The surface covered by this nanobody lay across the helices of tubulin-specific chaperone A from Trebouxiaceae. It was a patch of alanines and leucines, bordered by the charged side chains of lysine, arginine and glutamate.

The target sequence was: MADQEIRQVKIKTGSVRRLAKELALYEKEREAEQAKVDRLKADGAEIHDLKHAENVLAEASMMIPDTRQRLQAALGDLKYLVAEVEDNPDVIASEEFAAAKAIIAEMEPLFQ

The nanobody started as: EVQLVESGGGLVQAGGSLRLSCVASGITEDMFLMAWYRQPPGNERDWVATIMAGRITYADSVKGRFTVSRDNAKNTLYLQMNSLEPEDTATYYCWDLMHDIWGQGTLVTVSS

Every structure and every change in binding described here was a computer prediction, and none was observed in an experiment. Residues are numbered sequentially along each chain, without an antibody scheme, and all swaps were in the binder.

At the outset, the binder's F32 and L33 in CDR1 and M52 in CDR2 gathered around target A24. Its framework residues Y37 and W47 met target E106, and CDR3 reached target R17 and K21. This design was the first reference, meaning the best so far, on which each variant was built and against which it was judged.

We began in CDR2, with G to D at position 54 and R to K at position 55. Together they were predicted to destabilize the complex. Lysine kept the arginine's contact with target L110, but where glycine had grazed target E31, aspartate now put one negative charge near another. Repulsion was plausible, though neither swap was tested alone.

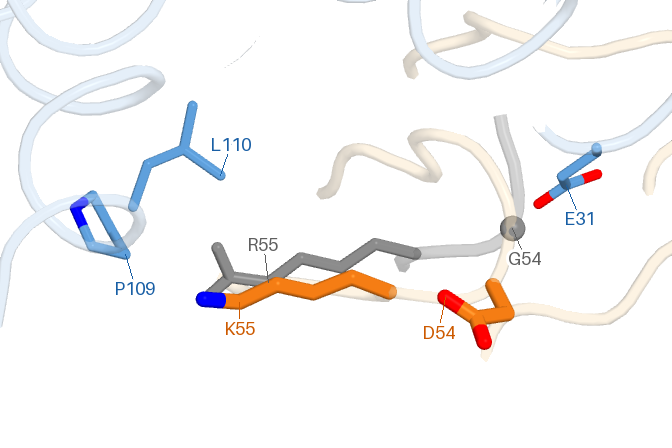
G to D at position 54 and R to K at position 55 near target E31 and L110, with old side chains gray, new ones orange and target residues blue. Only one of the repeated predictions is pictured each time, with dashes for its possible hydrogen bonds; a bond that most other predictions lack is treated as absent in the text.

Next came L to V at position 33, which was predicted to destabilize the complex severely. Leucine had rested against target K21 and A24. The shorter valine may have fallen short of them, but the variant could not be placed reliably on the target.

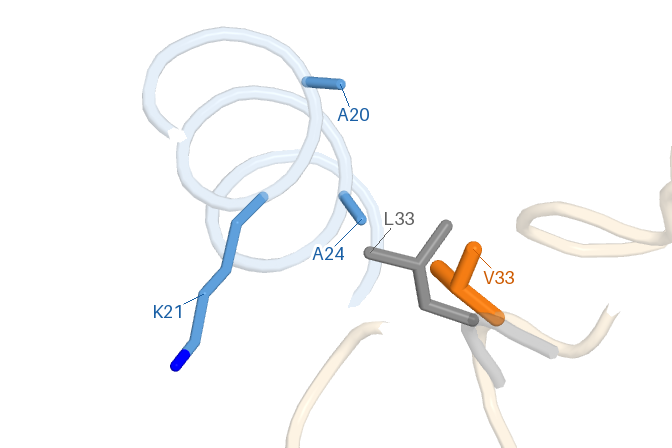
L to V at position 33, beside target A20, K21 and A24.

Pairing M to Y at position 52 with R to M at position 55 gave a predicted destabilization. Methionine 55 still touched target L110. Tyrosine retained target L23, A24 and L110 but traded A20 for E27, while binder L33 and M98 lost their packing against target K21. Its hydroxyl may have suited this nonpolar patch poorly, although the second swap clouded that reading.

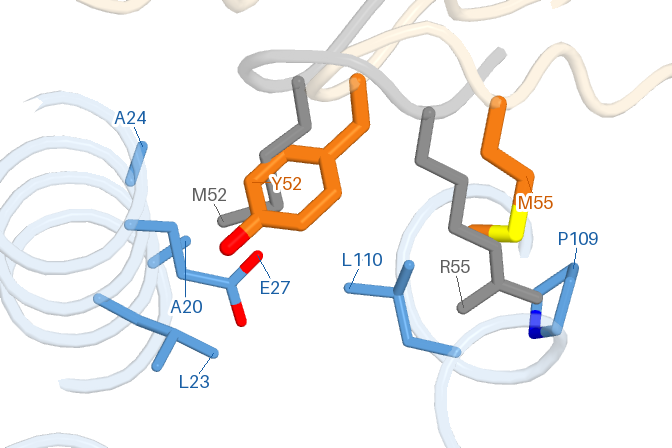
M to Y at position 52 and R to M at position 55, around target L23, A24, E27 and L110.

Another variant combined L to V at position 33 with R to D at position 55, and the predicted destabilization was large. Valine only brushed target A24, which supported the idea that leucine's reach mattered. Aspartate removed a positive charge near target R68, but also gave up the contact with L110.

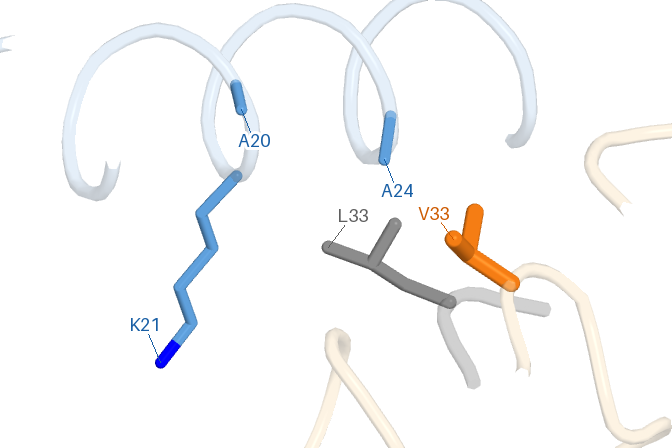
L to V at position 33, with target A20, K21 and A24.

M to F at position 52, together with L to Q at position 97, was predicted to stabilize the complex. Phenylalanine covered target A20, L23, A24 and L110 as methionine had, perhaps more snugly with its rigid ring. In CDR3, glutamine exchanged leucine's packing against target R17 for a hydrogen bond to E106. The credit could not be divided, and both swaps entered the reference.

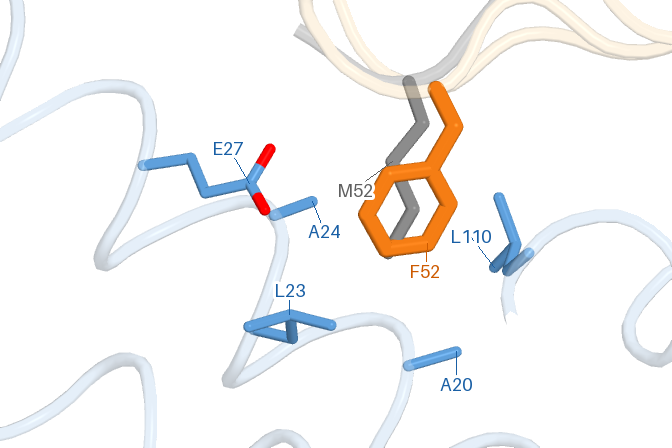
M to F at position 52, among target A20, L23, A24 and L110.

From there, F to V at position 52 was predicted to destabilize the complex greatly. Of the target patch beneath the ring, valine held only L110. This position apparently needed bulk as well as hydrophobicity.

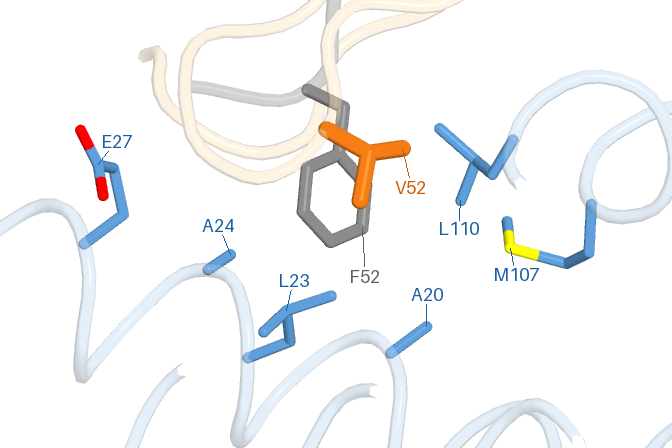
F to V at position 52, facing target A20, L23, A24 and L110.

With L to P at position 33, the prediction was a strongly destabilized complex. No trustworthy arrangement emerged to compare with leucine's contacts at target K21 and A24. Proline has little reach and constrains the backbone, and either could have mattered.

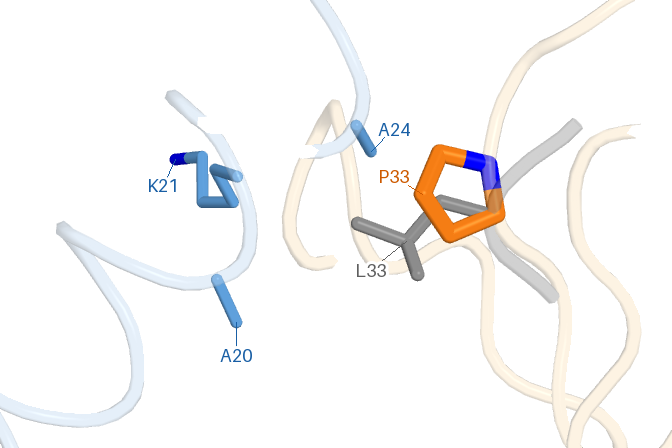
L to P at position 33, laid onto the earlier pose beside target A20, K21 and A24.

T to D at position 50, in CDR2, was predicted to destabilize the complex sharply. Threonine had leaned on target E106 and hydrogen bonded to it. An acid would probably repel that glutamate, though the variant's placement was too uncertain to show this.

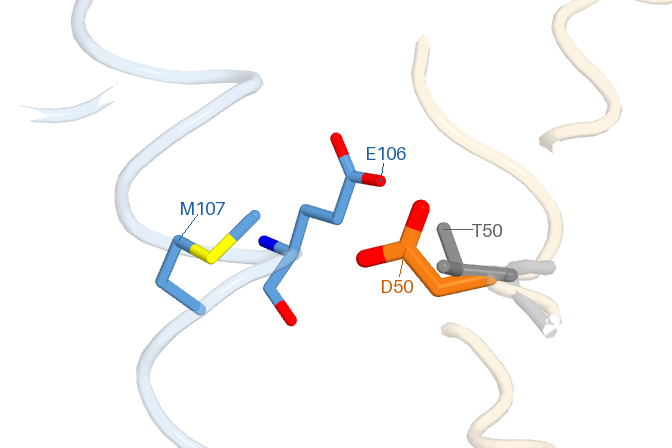
T to D at position 50, laid onto the earlier pose near target E106 and M107.

In CDR3, D to E at position 100 was predicted to stabilize the complex. Aspartate had made no lasting contact, whereas glutamate, one carbon longer, lay against target R17 and formed a salt bridge with it. The binder also shifted, pairing its D30 with target K21 and moving its L33 from target K21 to M107, so the benefit may have extended beyond the added reach. This became the reference.

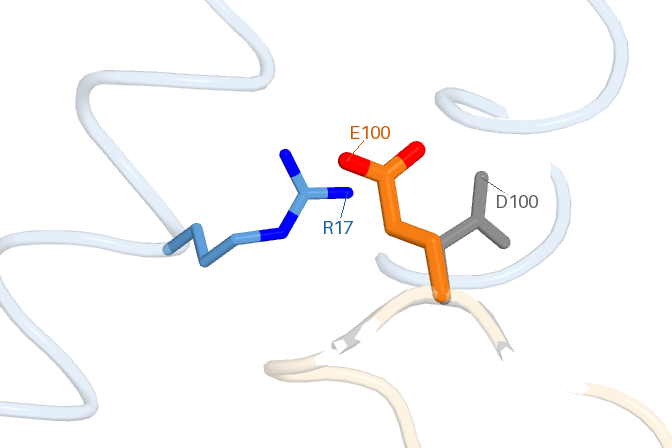
D to E at position 100 near target R17, with the old binder laid onto the new pose.

Then came F to L at both positions 32 and 52, a pair predicted to destabilize the complex. Residue 32 left target K21 and A24 for K28. Residue 52 kept target L23 and A24 but lost A20, M107 and L110. That shrinking footprint fitted a need for bulk at 52, without isolating it.

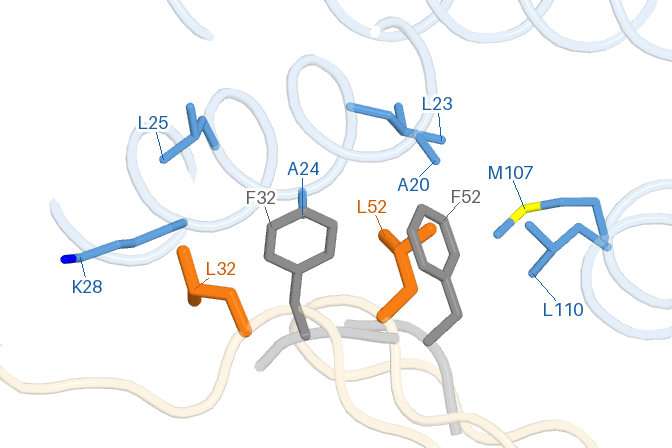
F to L at positions 32 and 52, near target L23, A24, K28 and L110.

Within CDR1, L to V at position 33 plus A to G at position 35 brought a large predicted destabilization. Leucine's packing against target M107 dwindled to a glancing touch, and glycine lost alanine's contact with target E106. Trimming both side chains probably left the interface underfilled.

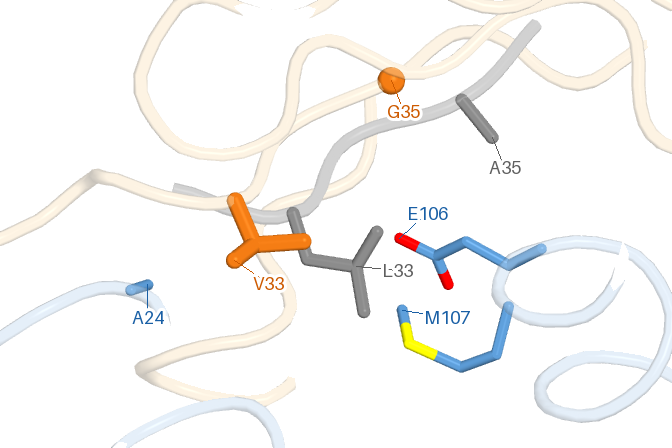
L to V at position 33 and A to G at position 35, with target A24, E106 and M107.

T to E at position 50 was predicted to destabilize the complex heavily. Like threonine, glutamate lay against target E106, but it brought a matching charge, and the binder shifted. Both acids tried here thus pointed toward repulsion.

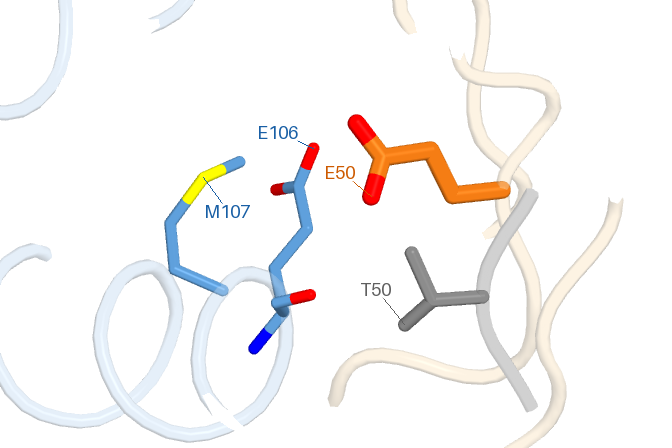
T to E at position 50, beside target E106 and M107.

For F to P at position 32 with F to G at position 52, the computed complex was far less stable. The rings had together covered target A20, K21, L23, A24, M107 and L110. Losing that packing was a likely cause, but there was no dependable structure to inspect.

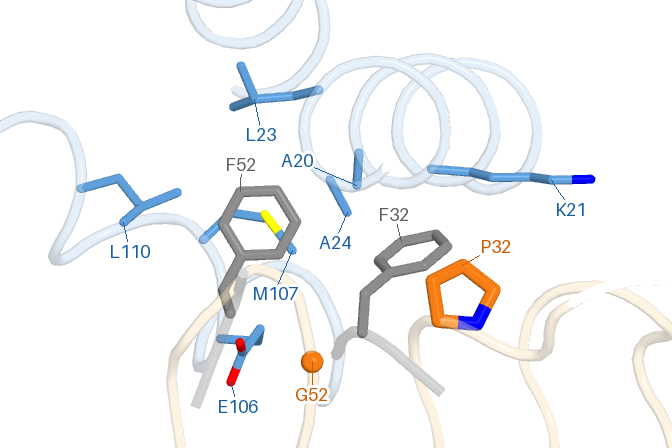
F to P at position 32 and F to G at position 52, around target K21, L23, A24 and L110.

A to V at position 53 left predicted stability essentially unchanged. Alanine had skimmed target A24 and E27, and valine settled against both and against E31. Losses elsewhere, including the salt bridge from binder D30 to target K21, may have offset this. The reference stayed as it was.

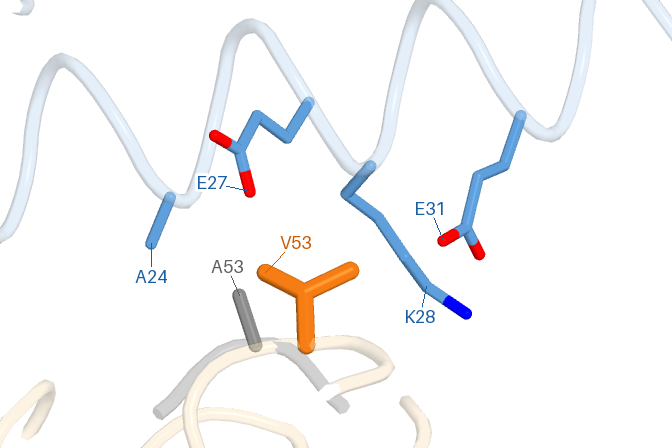
A to V at position 53, near target A24, E27 and E31.

A to V at position 53 was then joined by Q to L at position 97, and the pair was predicted to stabilize the complex. Valine again met target A24 and E27. The restored leucine gave up glutamine's hydrogen bonds to target R17 and E106, and packed against R17 and I103. Since valine alone had been neutral, leucine appeared to make the difference, at least alongside it. Both were carried forward.

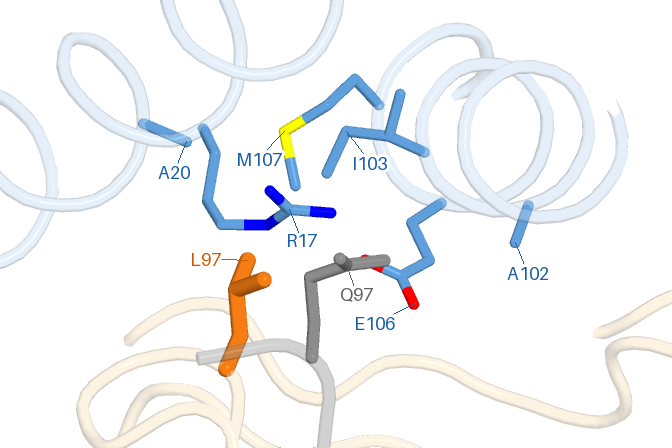
Q to L at position 97, among target R17, I103 and E106.

F to L at position 32 with G to S at position 54 was predicted to leave the complex about as stable. Leucine kept target A24 and K28 but lost L25, while serine turned a faint contact with target E31 into a hydrogen bond. The effects may have cancelled, and neither swap was kept.

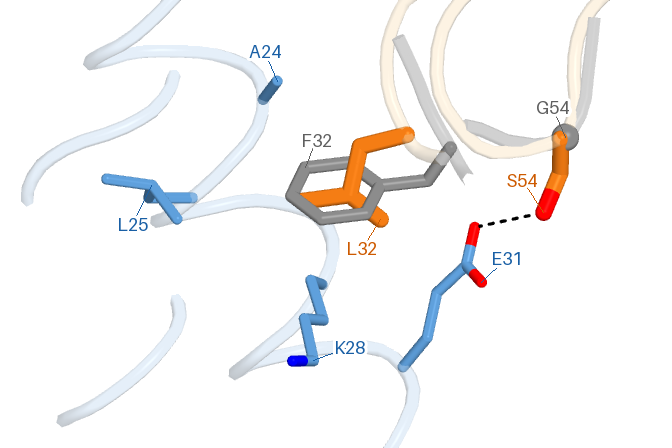
F to L at position 32 and G to S at position 54, with target A24, L25, K28 and E31.

R to S at position 55 and T to D at position 57 made no appreciable difference to predicted stability. Serine lost arginine's packing and backbone hydrogen bond with target L110, while aspartate rested on target P109 as threonine had. The contacts did not explain why that loss was tolerated, and the reference stood.

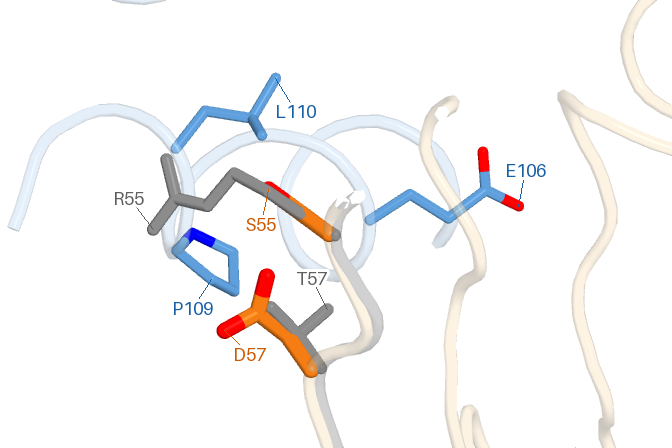
R to S at position 55 and T to D at position 57, near target E106, P109 and L110.

The best design overall therefore carried M to F at position 52, A to V at position 53 and D to E at position 100. Its complex was predicted to be far more stable than the starting one, with a confidently modelled interface.

Its sequence was: EVQLVESGGGLVQAGGSLRLSCVASGITEDMFLMAWYRQPPGNERDWVATIFVGRITYADSVKGRFTVSRDNAKNTLYLQMNSLEPEDTATYYCWDLMHEIWGQGTLVTVSS

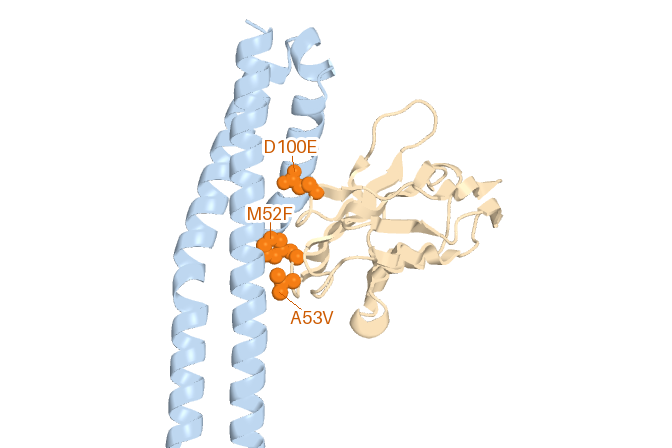
The final complex, with the target pale blue, the binder pale orange and side chains that differ from the start as orange spheres.

So what did this target want from a binder? The predictions favored a nonpolar center, with phenylalanine at 52 spanning target A20, L23, A24, M107 and L110, and leucine at 33 against target K21 and A24. Around it they favored a sizeable hydrophobic residue at 32, leucine at 97 alongside valine at 53, and a glutamate at 100 long enough to reach target R17 and K21. Binder Y37, W47 and W95 engaged target E106 but were never varied, and positions 55 and 57 tolerated a joint change to small polar residues. The predictions argued against smaller side chains at 52, valine or proline at 33, and any acid at 50, beside target E106.